# An antibody Fv against a SAR116 cyclic nucleotide-binding domain protein

The target is a cyclic nucleotide-binding domain-containing protein from the SAR116 cluster.

Target sequence: MNYDFEKLAANFSRRFLKAGDVLFREGDTNGDGYIIETGELELIRNEGDTKIRTAVLGEGEVLGVWKILFANNARYFTAKTTVKTAVIVIPEAHLQAMLDQADPFLLHCFRKWLDVSRQYMKGSSSK

Starting Fv: VH: EVKLVESGGGLVQPGGSLRLSCATSGFTFSDHKMAWVRQPPGKALEWLAFISNLSEGYTTDYSASVKGRFTISRDNSQSILYLQMNTLRAEDSATYYCARAMPFSYIARYWGQGTLVTVSA VL: QVLMTQTPLSLPVSLGDQASISCRSSQSLLDSNGVNYLEWYLQKPGQSPKLLIYKAAFEISGVPDRFSGSGSGTDFTLKISRVEAEDLGVYYCFQRGYNPHTFGGGTKLEIK

The two are predicted to dock like this:
Amino acid sequence: MNYDFEKLAANFSRRFLKAGDVLFREGDTNGDGYIIETGELELIRNEGDTKIRTAVLGEGEVLGVWKILFANNARYFTAKTTVKTAVIVIPEAHLQAMLDQADPFLLHCFRKWLDVSRQYMKGSSSK
Amino acid sequence: EVKLVESGGGLVQPGGSLRLSCATSGFTFSDHKMAWVRQPPGKALEWLAFISNLSEGYTTDYSASVKGRFTISRDNSQSILYLQMNTLRAEDSATYYCARAMPFSYIARYWGQGTLVTVSA
Amino acid sequence: QVLMTQTPLSLPVSLGDQASISCRSSQSLLDSNGVNYLEWYLQKPGQSPKLLIYKAAFEISGVPDRFSGSGSGTDFTLKISRVEAEDLGVYYCFQRGYNPHTFGGGTKLEIK
């Protein structure tokens, strides 16, 4: 991780959420990414009439950036805070600019690995 | 849960050396920046040094009071932070804390319980 | 080296009172991007420091909402809207805008 990303991350805006607030909902089409600066989020997905908590994310973890890699995907999870939380907001336009500058081969590899991972997640989450 | 545990403090004579350790758990150690801070008995906190993570090349910096005598280092395979203290002086007597920073910063977020160093003839 | 001056040195309060602690930096902590490089910590008796506020005003998970930070540049304030017994201890401001990083001298919050 290079020094320039840390300077850029320091300048991104923050969004402050109380416990139980929703950062984004399953089905949303906005493309902003997020990094948890302090606090905790749970990822929830509806499976029929049942809500399932699939993951809990803590400080330093990244979420919401995968949508931009696969254009026109809706959010797969609802992200809801479990405690008072601050997130760094990475605007969709900034994510797109970063992708435009990325090494094409490395980006291809990352997309391919994510496609495989998404297939496994769909298989696992049906449990 | 983030956990930091300092050890290696004790009684030492002036001019002596000690190595402090900070054992860490509950987070990916290599991703985080670390610091040492001390507090002489009954006095204010004093920042001593920081060390960056592996991706930033182990960049370090020191307060003037310890530069040249103290060395901060890390063992990422064991998740341990170190402070090598050489040429100890009476004014180095303090409780020594390790701290883990928040993501992408040097903001001390989590602190250990401290280890006491006493430098006395 | 940047000098951090806290006032008052001791702040006696009754439980339920509002408390206000000031911190002045000898140099501006505001960078060109509008970020203030100032933190607030609480050290309760016999305990290690605990982060309360970062970047002058940003809230930390696990810290009660009654704590708030304000100010910019050289003048900063920590406020406690309703003091509780668990809030007693020594409060430190801390600057990261300049090397070496420096703490203020501390403000002891204590019962009248």

Numbering is sequential along each chain, and binder residues are marked VH or VL. All structures and outcomes are computed, with a model scoring each interface in place of any measurement.

The starting design sits with CDR-H3 across a target helix and the neighbouring strands. VH F104 rests on target F5 and I35, VH M102 on E37, and VH P103 on E59 and G60. Target E59 also forms salt bridges with VH R100 and R109 and a hydrogen bond with VH Y110. Alongside, VL Y54 meets target E37, VL F58 covers R14 and F16, and VL D65 pairs with K84.

Each trial makes one replacement in the reference, the best design so far.

1. VL K55T replaces a CDR-L2 lysine lying near the like charge of target R14. The design ranks about level with the reference, which is retained. Threonine makes no steady target contact, and the hydrogen bonds from VH Y110 to target E59 and from the VL V63 backbone to K84 disappear. These losses may offset any relief from repulsion.

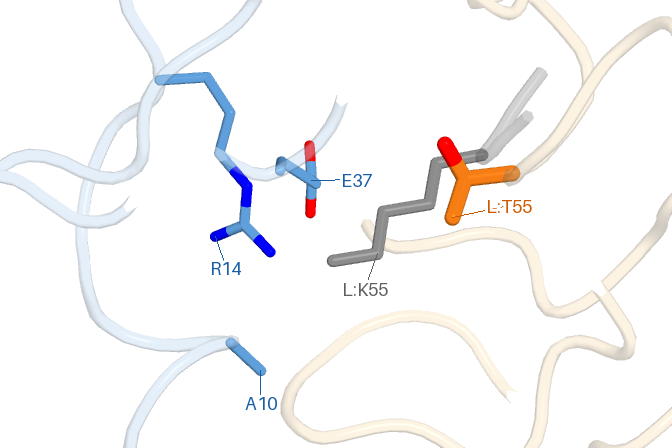
VL K55T near target A10, R14 and E37, with the old side chain gray, the new one orange and target residues blue. Each close-up shows one of several predicted models, with close polar atoms joined by dashes; the text goes by what most predictions agree on, which may be fewer bonds.

2. VH F104I changes the CDR-H3 ring that lies against target F5 and I35. Predicted binding is stronger, and this design becomes the reference. Isoleucine keeps both partners and adds target E6, while VH S55 and E56 in CDR-H2 reach F5. A compact, branched side chain probably preserves the hydrophobic fit while letting the adjacent loop approach the helix.

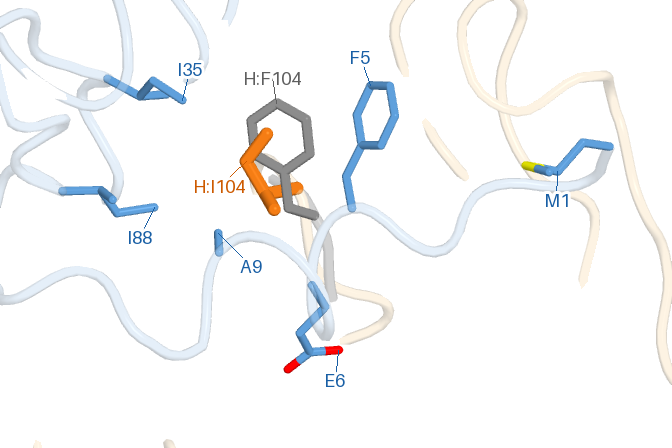
VH F104I among target F5, E6, I35 and I88.

3. VL Y37L exchanges a CDR-L1 tyrosine that leans on target E6. The variant ranks lower and is dropped. Leucine has no lasting contact, apparently lacking the ring's reach. Target E6 finds polar partners in VH K33, N53 and S55, but these evidently do not compensate, and VH S55 leaves target F5.

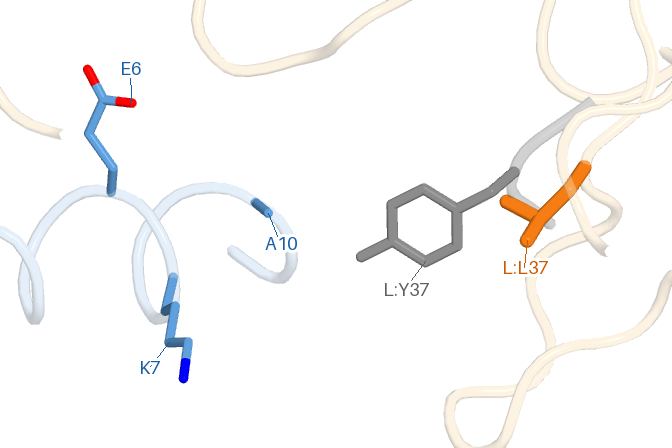
VL Y37L beside target E6, K7 and A10.

4. VH S105I enlarges a CDR-H3 serine that sits against target E6. By the score, the result is inferior to the reference. Isoleucine touches both target E6 and E37, but VH R100 loses its salt bridge to E59 and VH P103 leaves E37. Nonpolar bulk between acidic residues may displace the rest of the loop.

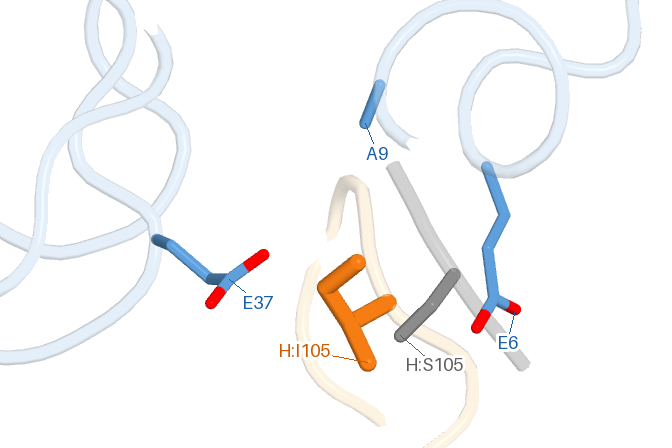
VH S105I with target E6, A9 and E37.

5. VL I60E puts a charge in CDR-L2 where isoleucine only grazes target T38. Predicted binding is weaker, so isoleucine stays. The glutamate finds no steady partner and the Fv shifts, taking VH M102 and P103 off target E37 and VH S55 off F5. An unpaired carboxylate may be unwelcome near this acidic surface.

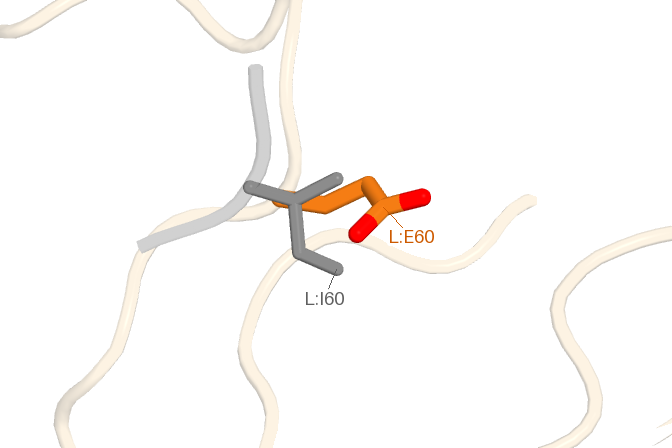
VL I60E, with the old binder laid onto the new pose.

6. VL Y54S removes a framework ring that lies against target E37 and hydrogen-bonds to it. The ranking is essentially unchanged, and the reference stands. Serine makes no steady contact, but VL I60 and S61 gain contacts with target T38, and VH I104 with I88. Neighbouring residues seem able to make up for the missing ring.

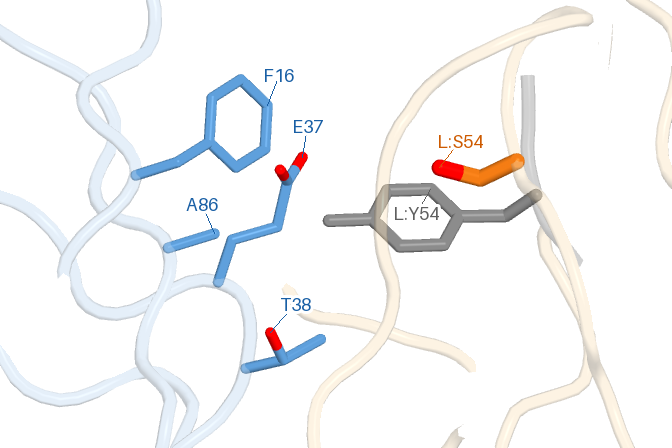
VL Y54S near target F16, E37, T38 and A86.

7. VH Y106F deletes the hydroxyl of a CDR-H3 tyrosine that brushes target D4 and E6. The score hardly distinguishes the two designs, so tyrosine is kept. Phenylalanine still skims target E6, which gains a hydrogen bond from VH S105 and loses contact with VL Y37. The hydroxyl appears to contribute little.

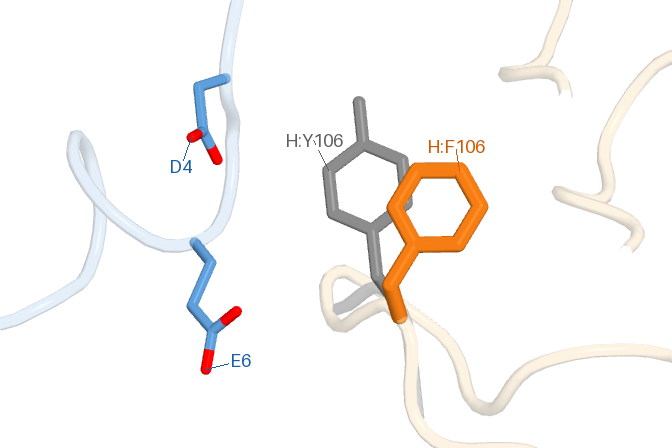
VH Y106F beside target D4 and E6.

8. VH A108M lengthens a CDR-H3 residue that has no steady target contact. The design ranks higher and is carried forward. Methionine makes no such contact either, but VH I104 gains a backbone-to-backbone hydrogen bond with target E6 and touches E37, while VH M102 moves from E37 to T38. The benefit is presumably indirect, perhaps through packing within the Fv that repositions the loop.

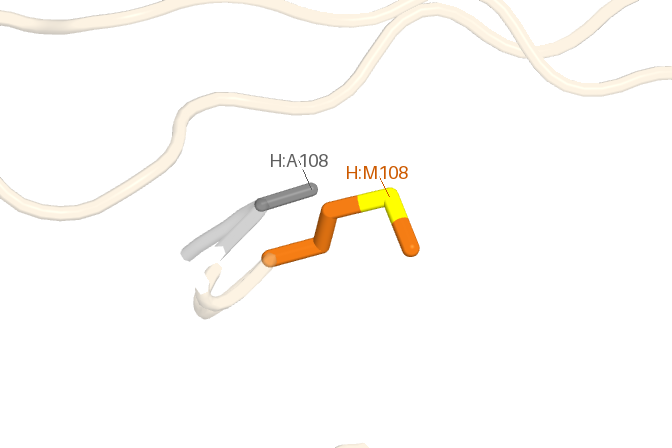
The site of VH A108M.

9. VL F58N substitutes a small amide for the CDR-L2 ring covering target R14 and F16. The outcome is weaker predicted binding, and the replacement is discarded. Asparagine retains target F16 but loses R14. A ring probably suits this spot because it is broad enough to lie against an arginine and another aromatic side chain at once.

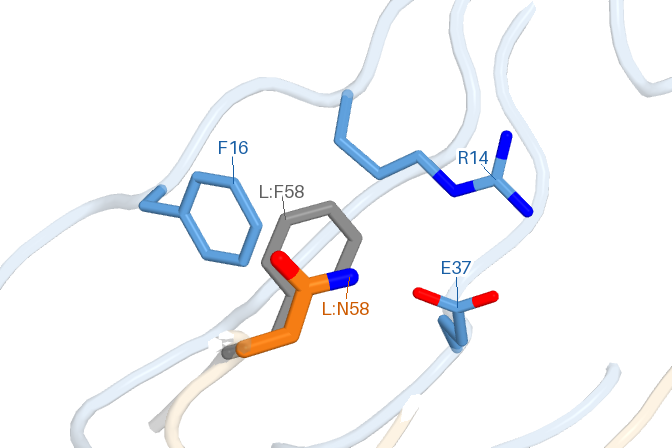
VL F58N with target R14, F16 and E37.

10. VH I107V shortens a CDR-H3 side chain in marginal contact with target E6. This design is superior by the score and takes over as the reference. Valine's contact is just as marginal, but VH M102 and P103 return to target E37 and VH S55 to F5, while VH I104 and VL K55 release E37. A little less bulk may let the loop settle more favorably.

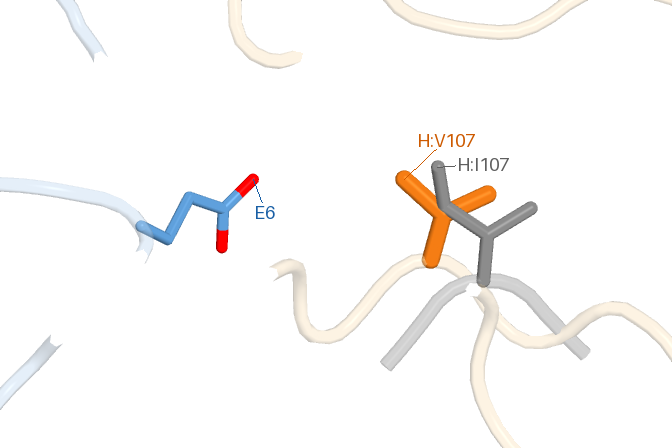
VH I107V near target E6.

11. VH Y110P replaces the tyrosine at the end of CDR-H3 that rests on target E59 and hydrogen-bonds to it. The variant ranks far lower and is rejected. The model cannot place it with confidence, so no new contacts can be read. Proline lacks the aromatic ring and hydroxyl and also constrains the backbone, and either change could be responsible.

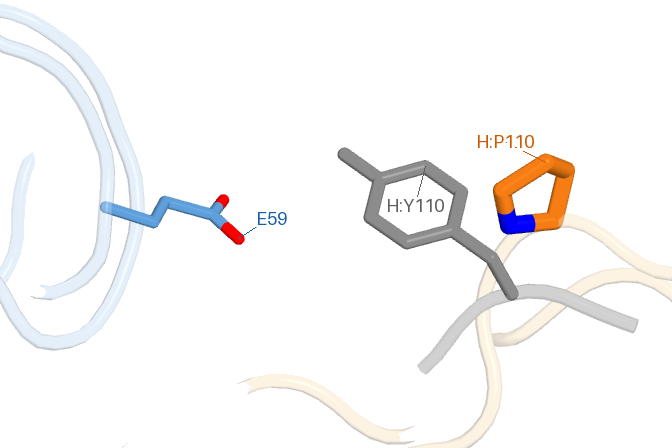
VH Y110P and target E59.

12. VL H101Y alters a CDR-L3 histidine that makes no lasting contact with the target. It ranks below the reference and is not kept. Tyrosine also stays clear of the target. VL K55 gains a salt bridge to target E37, while VH M102 and P103 lose their hold there. The effect seems indirect, and the contacts do not establish its cause.

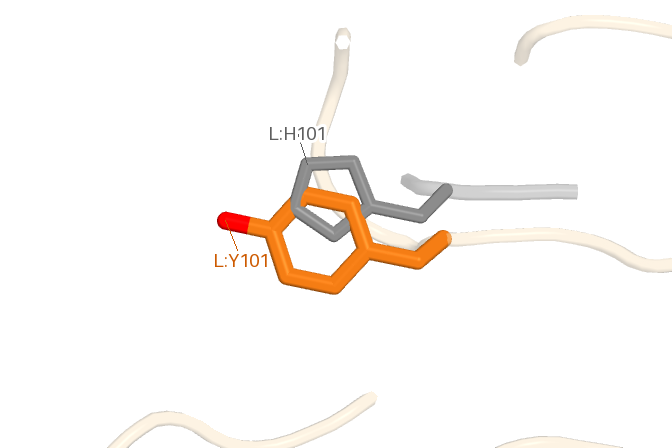
The site of VL H101Y.

13. VL R96K swaps one base for another in CDR-L3, where arginine forms a salt bridge with target E6 in the reference. Predicted binding is much weaker, and arginine remains. No reliable pose emerges. Since the charge is conserved, arginine's longer reach or its forked, hydrogen-bonding guanidinium group is probably what matters.

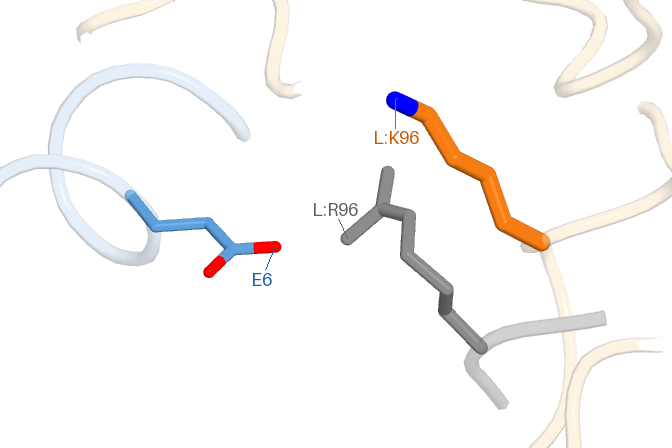
VL R96K and target E6.

14. VH S105Y places an aromatic ring at the serine adjoining target E6. The design is far inferior by the score, leaving the reference in place. Tyrosine touches target E6 and E37 and hydrogen-bonds to E37, yet VH S55 and E56 come away from F5. Together with the isoleucine trial, this suggests that bulk here gains local contacts at the expense of the wider fit.

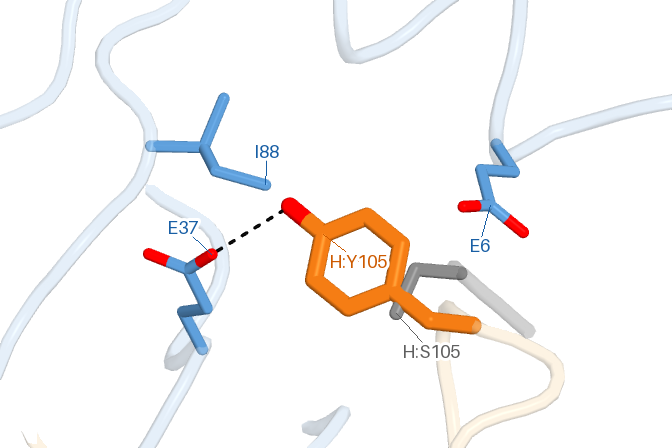
VH S105Y among target E6, E37 and I88.

15. VL Y54I puts a branched hydrocarbon in place of the tyrosine hydrogen-bonded to target E37. It ranks far below the reference and is set aside. Isoleucine only brushes target T38, while VH M102 and P103 leave E37 and VH S55 leaves F5. Serine was tolerated, though in an earlier reference, so losing the ring is unlikely to be the whole explanation. A branched, nonpolar group may fit poorly beside the carboxylate.

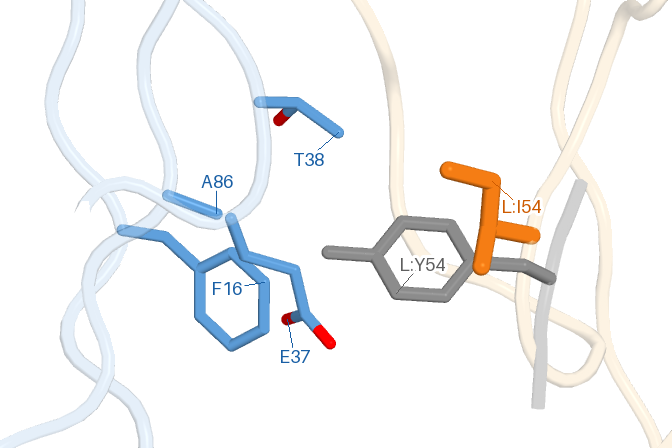
VL Y54I near target F16, E37, T38 and A86.

16. VL E59R reverses the charge of a CDR-L2 glutamate that lies along target K84 and forms a salt bridge with it. Predicted binding is far weaker, so glutamate is retained. The model settles on no trustworthy arrangement. Turning an attraction to the lysine into a repulsion is the likely cause.

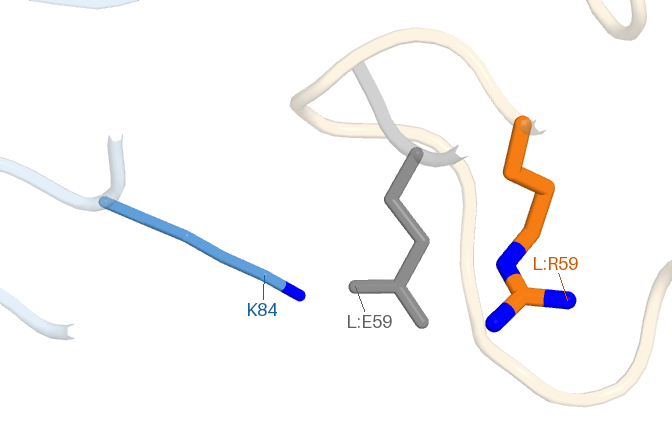
VL E59R and target K84.

The best design is that of trial 10, carrying VH F104I, I107V and A108M, all in CDR-H3. It ranks far higher than the start, and its predicted interface is moderately confident.

Final Fv: VH: EVKLVESGGGLVQPGGSLRLSCATSGFTFSDHKMAWVRQPPGKALEWLAFISNLSEGYTTDYSASVKGRFTISRDNSQSILYLQMNTLRAEDSATYYCARAMPISYVMRYWGQGTLVTVSA VL: QVLMTQTPLSLPVSLGDQASISCRSSQSLLDSNGVNYLEWYLQKPGQSPKLLIYKAAFEISGVPDRFSGSGSGTDFTLKISRVEAEDLGVYYCFQRGYNPHTFGGGTKLEIK

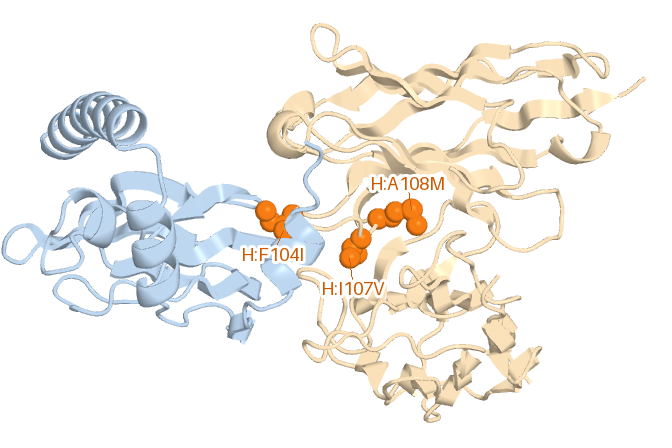
The final complex, with the target pale blue, the binder pale orange and the side chains that differ from the start as orange spheres.

Against this target, the predictions favor a compact hydrophobic side chain at VH 104, set against target F5, I35 and I88, with CDR-H2 also reaching F5. They favor a small residue at VH 105, valine at VH 107 and methionine at VH 108, the last two apparently shaping the loop.

Around this centre, the favored design matches the target's charges. Target E6 takes arginine at VL 96, with tyrosine at VL 37 alongside. Target E59 takes VH R100, R109 and Y110, and target K84 takes the acids VL E59 and D65. Target R14 and F16 are best covered by a ring at VL 58, while tyrosine or serine serves at VL 54 near E37.

The predictions disfavor bulk at VH 105, proline at VH 110, leucine at VL 37, isoleucine at VL 54, a positive charge at VL 59, glutamate at VL 60, tyrosine at VL 101, and even the conservative change to lysine at VL 96.